Biochemist: How does a nanobody grip a patch where acidic and basic side chains crowd together among helices and loops? The target is the acid stress chaperone HdeA from Rhodospirillales.

Target sequence: MSKSIVTRLAAAALVTGSVLGTAGLAAAQDMNAMYSQYHQAIRAAEVCRDMKLDPATWSKVSTYIDQKINYEIPAGQRLTLIEAAKTDTRVLVEKKGCDSEDVGALLGLYDSELASL

Starting nanobody: QVQLVESGGGSVQPGESLRLSCQASGRIFGKLAMAWYRQAPGKQRELVARITSQGYLQYGDSAWGRFTISRDNTRNTVYLQMTSLNVEDTAVYYCNGALYINGSPGPVKEYWGRGTQVTVSS

Predicted starting complex, target first:
């Protein structure tokens, strides 16, 4: 389902497990959404602010994000989520711009939680 | 420090194409995010297209699908290829360069050219 998608579709939806949400499925989707959102925030800063994280900063940011999801996303799935976040954010910025409300929210997340690490 | 000089503007008919160029002075071109903005009479200036120093792209609503921004760091030049022009594209087009440091929320320095007129009329 290309609607996994939390990032693509409508945002905010906490729910919509494969067919339907259950408590366990909804919780897993929330962690995946959170993980994706952090990586979208990083990509937004890279694109909108001409930023590139050096390896040391990347390590700190990665550890912070992994702690937020309690290390519960398997490594292969993390890679998939990161690549989707990069693509979705690039498309979002190309279409709506860095001054848009959606991209502004991502930049706000970067500023509030990641920029100081 | 940095001077930006636009060229390639002019008058064309609807449906035609035009390529704008912007040449930058100085050694820091490769570190700048470069952009084209435009301002039509009576309207606010708007982003047309932007390309970061690393090559990431951003297009304004009016440009998406029709215009292409590119850069050549060996010539200190950014380009805007405009196709399928219509009357609403008539504006002064400005080159912009922005320097960011450490992912700063805004540029620490910003440079503007004087602009080049594009007129689309039948």
């Amino acid at each position: 389902m290309s609607k996994s998608i939390v990032t693509r579709l409508a945002a905010a939806a906490l729910v919509t497990g494969s067919v339907l949400g259950t408590a366990g499925l909804a919780a897993a989707q929330d962690m995946n959404a959170m993980y994706s959102q952090y990586h979208q925030a990083i990509r937004a800063a890279e694109v909108c602010r001409d930023m590139k994280l050096d390896p040391a900063t990347w390590s700190k940011v990665s550890t912070y994000i992994d702690q937020k999801i309690n290390y519960e996303i398997p490594a292969g799935q993390r890679l998939t989520l990161i690549e989707a976040a990069k693509t979705d954010t690039r498309v979002l910025v190309e279409k709506k711009g860095c001054d848009s409300e959606d991209v502004g929210a991502l930049l706000g997340l970067y500023d509030s939680e990641l920029a100081s690490l | 420090q940095v001077q930006l000089v636009e060229s390639g503007g002019g008058s064309v008919q609807p449906g035609e194409s035009l390529r704008l160029s912007c040449q930058a002075s100085g050694r820091i071109f490769g570190k700048l995010a470069m952009a084209w903005y435009r301002q039509a009479p009576g309207k606010q200036r708007e982003l047309v297209a932007r390309i970061t120093s690393q090559g990431y792209l951003q297009y304004g609503d009016s440009a998406w699908g029709r215009f292409t921004i590119s850069r050549d760091n060996t010539r200190n030049t950014v380009y805007l290829q405009m196709t399928s022009l219509n009357v609403e594209d008539t504006a002064v087009y400005y080159c912009n360069g922005a320097l960011y440091i450490n992912g700063s929320p805004g540029p620490v320095k910003e440079y503007w050219g004087r602009g080049t007129q594009v007129t689309v009329s039948s």

Structural biologist: Every structure and outcome here comes from computation, with nothing measured. Numbering is sequential along each chain, not an antibody scheme. Initially, the binder's CDR2 lies along target residues R43 to K52 and E94 to C98, while CDR3 meets target R49.

Biochemist: Is the S53H version, edited in CDR2, a better binder than the starting design?

Structural biologist: No, it is predicted to be far poorer. Binder S53 hydrogen-bonds to target D50 through both side chain and backbone. Histidine yields no reliable pose, perhaps because its rigid ring cannot keep that geometry.

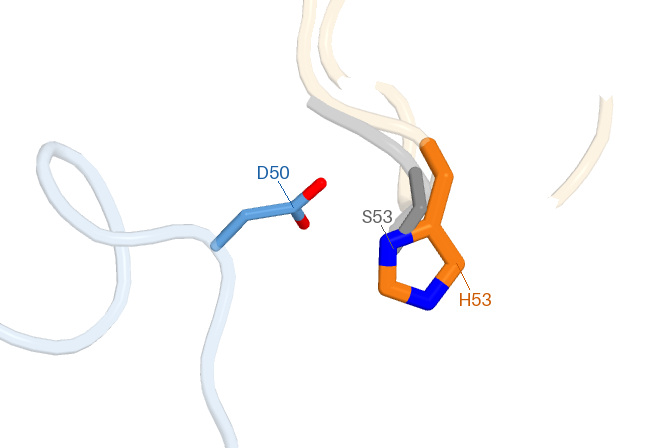
Binder edit S53H beside target D50, with the old side chain gray, the new one orange and target residues blue. Each close-up shows one of several predicted models, with close polar atoms joined by dashes; the text follows the consensus of the predictions, so the two can differ.

Biochemist: Consider Y59E, also in CDR2. Does it raise, lower or preserve binding?

Structural biologist: It lowers predicted binding sharply, leaving the placement uncertain. The tyrosine only grazes target E94, but glutamate could put like charges together or remove a ring that supports the binder's fold.

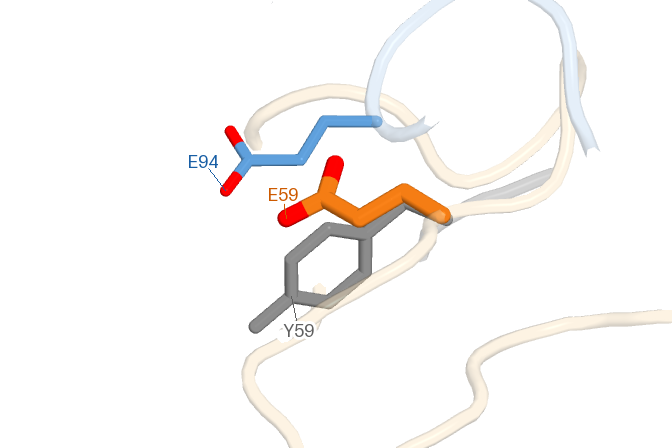
Y59E laid onto the earlier design's pose, with target E94.

Biochemist: Is the Y100N variant, in CDR3, worse than the running best?

Structural biologist: Yes, it is predicted to be worse. The tyrosine rests against target R49, and aromatic rings make good partners for arginine. Asparagine probably offers too little surface, though no dependable pose emerges.

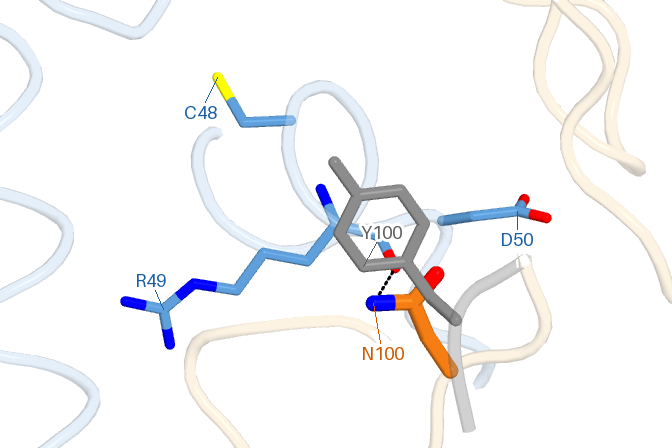
Y100N with target C48, R49 and D50.

Biochemist: Does Q58K, in CDR2, make a better binder?

Structural biologist: No, a much poorer one in the prediction, with no settled pose. The glutamine lies against target G97 and C98. Lysine cannot accept hydrogen bonds, which may matter beside that loop's backbone.

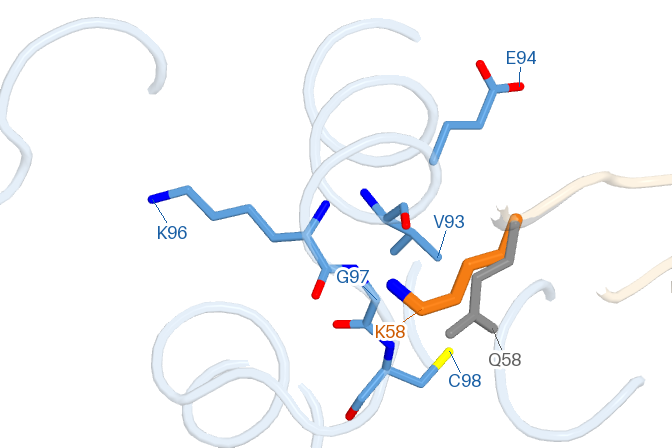
Q58K laid onto the earlier design's pose, with target V93, E94, K96, G97 and C98.

Biochemist: What does L32Q+S53E do to binding?

Structural biologist: Predicted binding falls steeply, and the binder cannot be placed with confidence. Its L32, in CDR1, only brushes target D50, while S53 hydrogen-bonds to it. Glutamate could repel that aspartate, but neither edit can be blamed separately.

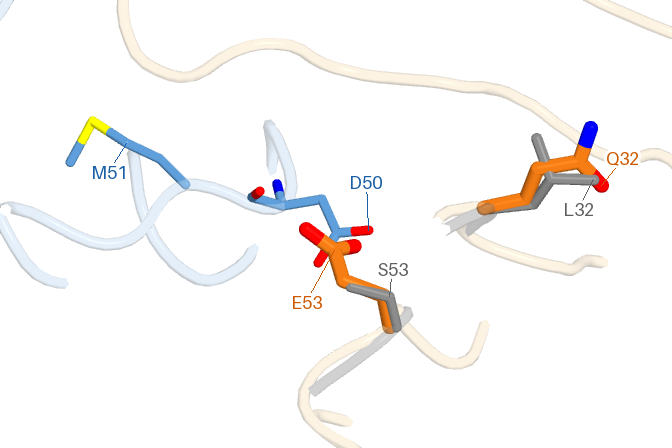
L32Q+S53E laid onto the earlier design's pose, with target D50 and M51.

Biochemist: Is Q58E worse than the running best?

Structural biologist: No, it is predicted to be better, and it becomes the running best. Glutamate keeps the packing on target G97 and C98 and adds a hydrogen bond to the C98 backbone. Binder Y59 also settles against target E94. A carboxylate suits a backbone NH, which could explain why lysine fares so differently.

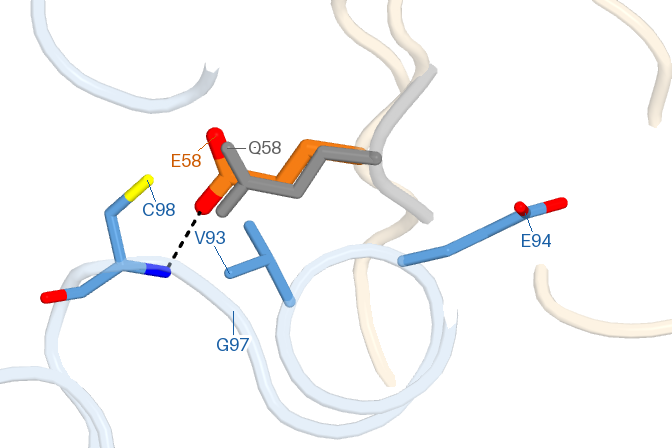
Q58E with target V93, E94, G97 and C98.

Biochemist: Is the S53R+P105K version a better binder than that?

Structural biologist: Yes, by prediction, and both edits carry forward. Binder R53 keeps its backbone hydrogen bond to target D50, and adds packing, a salt bridge and a bond to that residue's backbone. In CDR3, K105 lies against target R49 as proline does, and also forms a salt bridge with target D111. Binder G103 loses its hydrogen bond to R49. Both new charges find acidic partners, but their contributions cannot be separated.

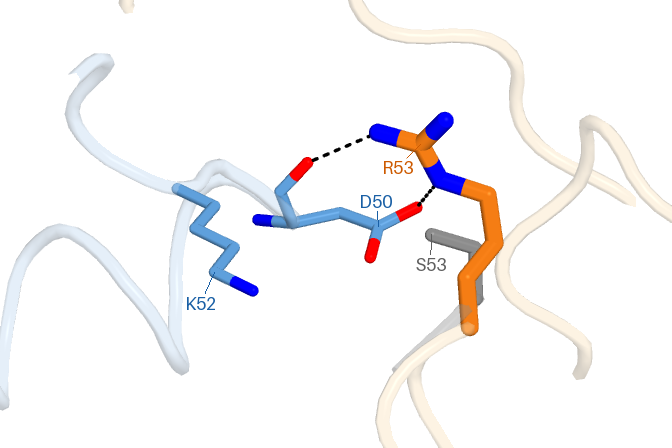
S53R with target D50 and K52.

Biochemist: Consider Y56F, in CDR2. Does binding rise, fall or hold?

Structural biologist: It is predicted to rise, giving a new running best. The tyrosine hydrogen-bonds to target R43 and by now packs against R43, V47 and R90. Phenylalanine gives up the bond, keeps that packing and also touches target E46. The ring seems to be what matters, perhaps seating better without a hydroxyl.

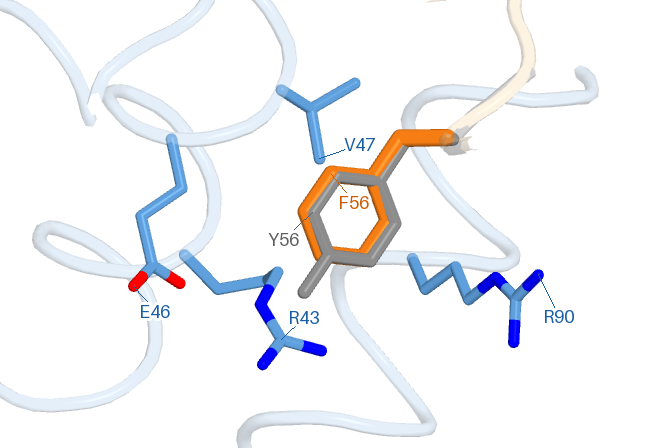
Y56F with target R43, E46, V47 and R90.

Biochemist: Is Y100W+K105N worse at binding?

Structural biologist: Yes, the prediction is worse. Tryptophan covers target R49 and D50, as the tyrosine now does. Asparagine hydrogen-bonds to R49 but loses the lysine's packing and its salt bridge to target D111. Those losses or the larger ring could be responsible.

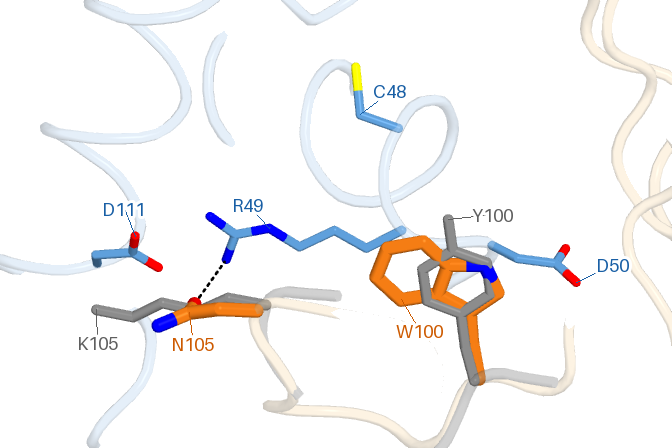
Y100W+K105N with target C48, R49, D50 and D111.

Biochemist: Does L57Y, in CDR2, improve on the running best?

Structural biologist: No, it is predicted to bind far more poorly, with no trustworthy pose. The leucine sits against target E94, and a long aromatic side chain may not fit there.

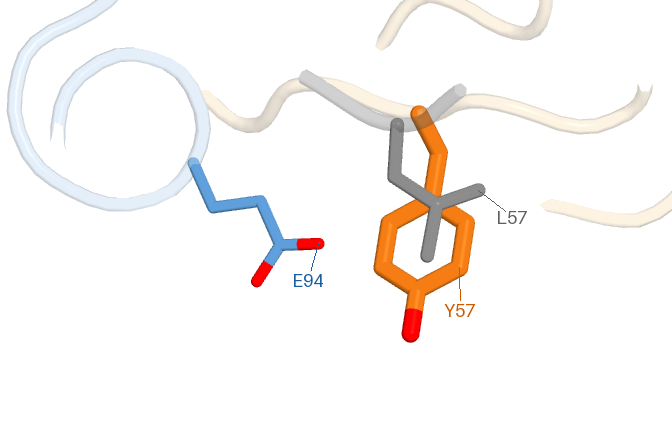
L57Y with target E94.

Biochemist: And does L57T raise, lower or preserve binding?

Structural biologist: It lowers predicted binding greatly. Threonine makes no lasting target contact. Binder Y59 and framework W64 also lose their packing on target E94, and the backbone hydrogen bond between Y59 and E94 disappears. Leucine's size and shape appear to support this whole patch.

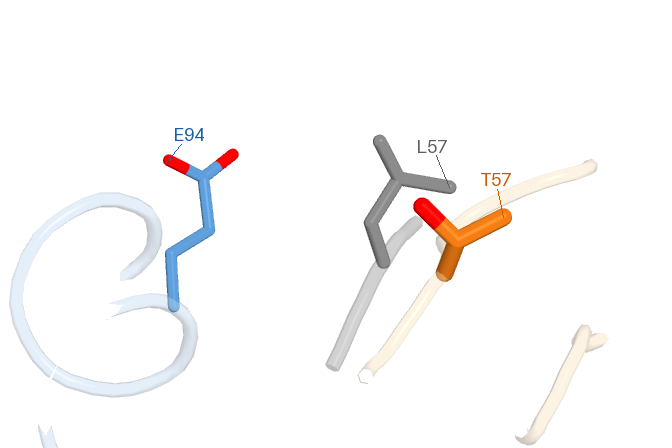
L57T with target E94.

Biochemist: Is E58V worse than the running best?

Structural biologist: Yes, far worse in the prediction, and its placement is doubtful. Valine is short, and its side chain cannot replace glutamate's hydrogen bond to the target C98 backbone. Taken with glutamine and lysine, this suggests the position needs reach and an acceptor.

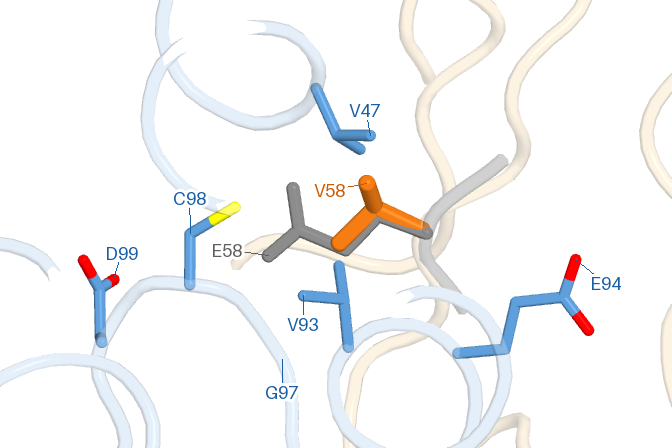
E58V with target V47, V93, E94, G97, C98 and D99.

Biochemist: Is the Q54E version, in CDR2, a better binder?

Structural biologist: No, it is expected to be much poorer, and no convincing pose appears. The glutamine lies against target K52 and hydrogen-bonds to the target M51 backbone. If that bond goes to a carbonyl, glutamate has no side-chain donor for it, and nearby K52 apparently does not compensate.

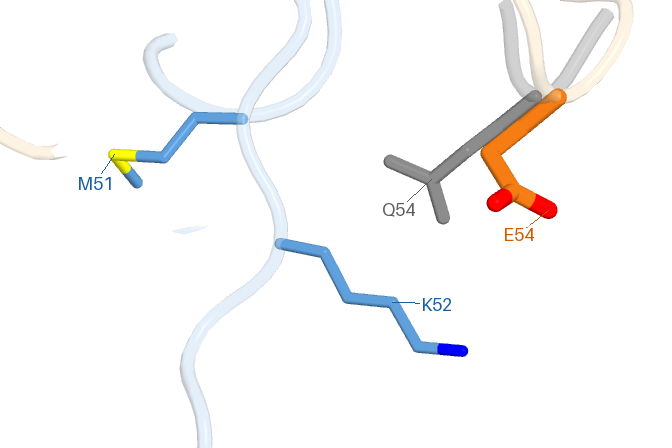
Q54E with target M51 and K52.

Biochemist: Consider T52S, also in CDR2. What happens to binding?

Structural biologist: It drops heavily in the prediction. Threonine packs against target V47 and D50, whereas serine only skims D50. Binder A33 loses its contact with D50 too. One methyl group seems to keep this spot snug.

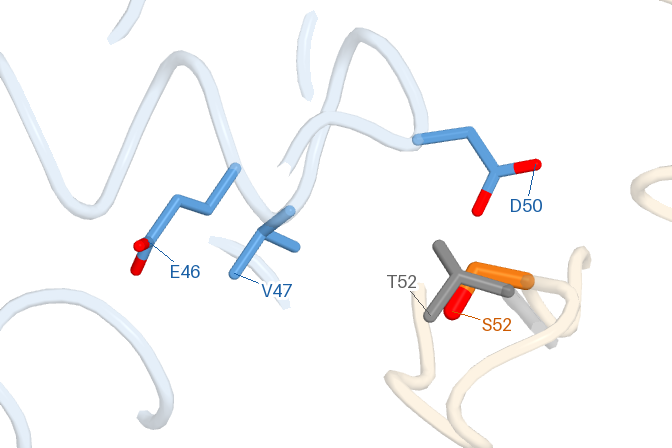
T52S with target E46, V47 and D50.

Biochemist: Is the L99V variant, in CDR3, a worse binder?

Structural biologist: No, the two are predicted to be comparable, and the running best keeps leucine. Neither side chain touches the target consistently. Binder K105 loses its salt bridge to target D111, so that bridge may be dispensable.

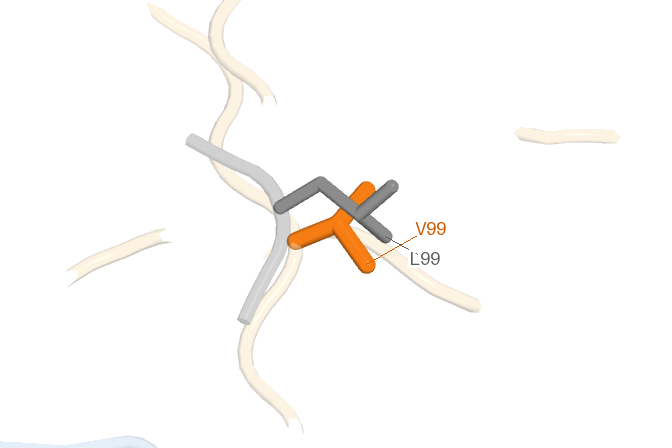
L99V, with no target residue close enough to be drawn.

Biochemist: Does A33L+S104N bind better than the running best?

Structural biologist: No, it is predicted to be far poorer. In CDR1, leucine touches target D50 as alanine does, and in CDR3, asparagine grazes target R49 as serine does. But binder T52 loses its packing on target V47 and D50, and R53 loses its backbone hydrogen bond to D50. Crowding by leucine is plausible, though the edits are not separated.

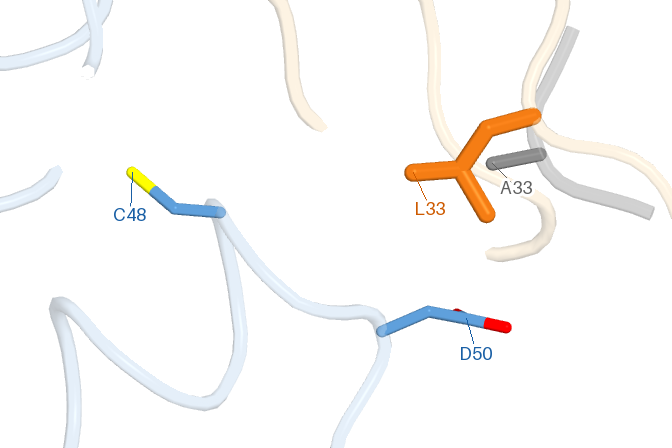
A33L with target C48 and D50.

Biochemist: Which design is best overall?

Structural biologist: The one carrying S53R+Y56F+Q58E+P105K. It is predicted to bind far better than the start, with a confidently modelled interface.

Final nanobody: QVQLVESGGGSVQPGESLRLSCQASGRIFGKLAMAWYRQAPGKQRELVARITRQGFLEYGDSAWGRFTISRDNTRNTVYLQMTSLNVEDTAVYYCNGALYINGSKGPVKEYWGRGTQVTVSS

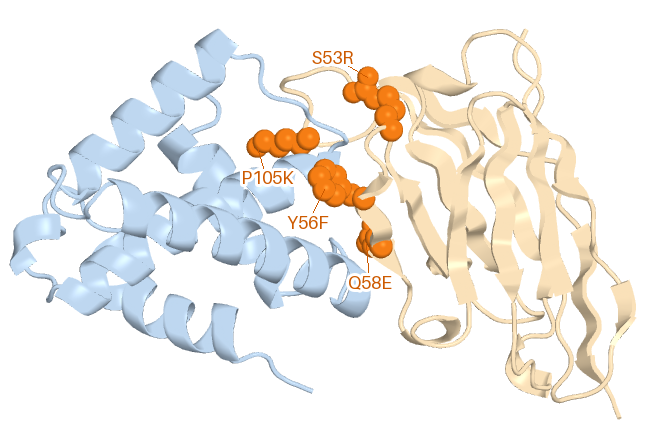
The whole final complex, with the target pale blue, the binder pale orange and side chains that differ from the start as orange spheres.

Biochemist: So what does this target want from a binder?

Structural biologist: The predictions favor an interface carried mainly by CDR2. Around target D50, they favor threonine at binder position 52, a small residue at 33 and arginine at 53, with Q54 bonding to the target M51 backbone. Phenylalanine at 56 suits the helical surface around target V47. Binder L57 and Y59, joined by W64, cover target E94, while glutamate at 58 bonds to the target C98 backbone. In CDR3, tyrosine at 100 and lysine at 105 meet target R49. The evidence for A33, R53 and K105 comes from paired edits.

They disfavor histidine at binder position 53, acids at 54, 59 and probably 53, lysine or valine at 58, and tyrosine at 57. Above all, they argue against trimming the side chains at 52, 57 and 100 that pack against the target.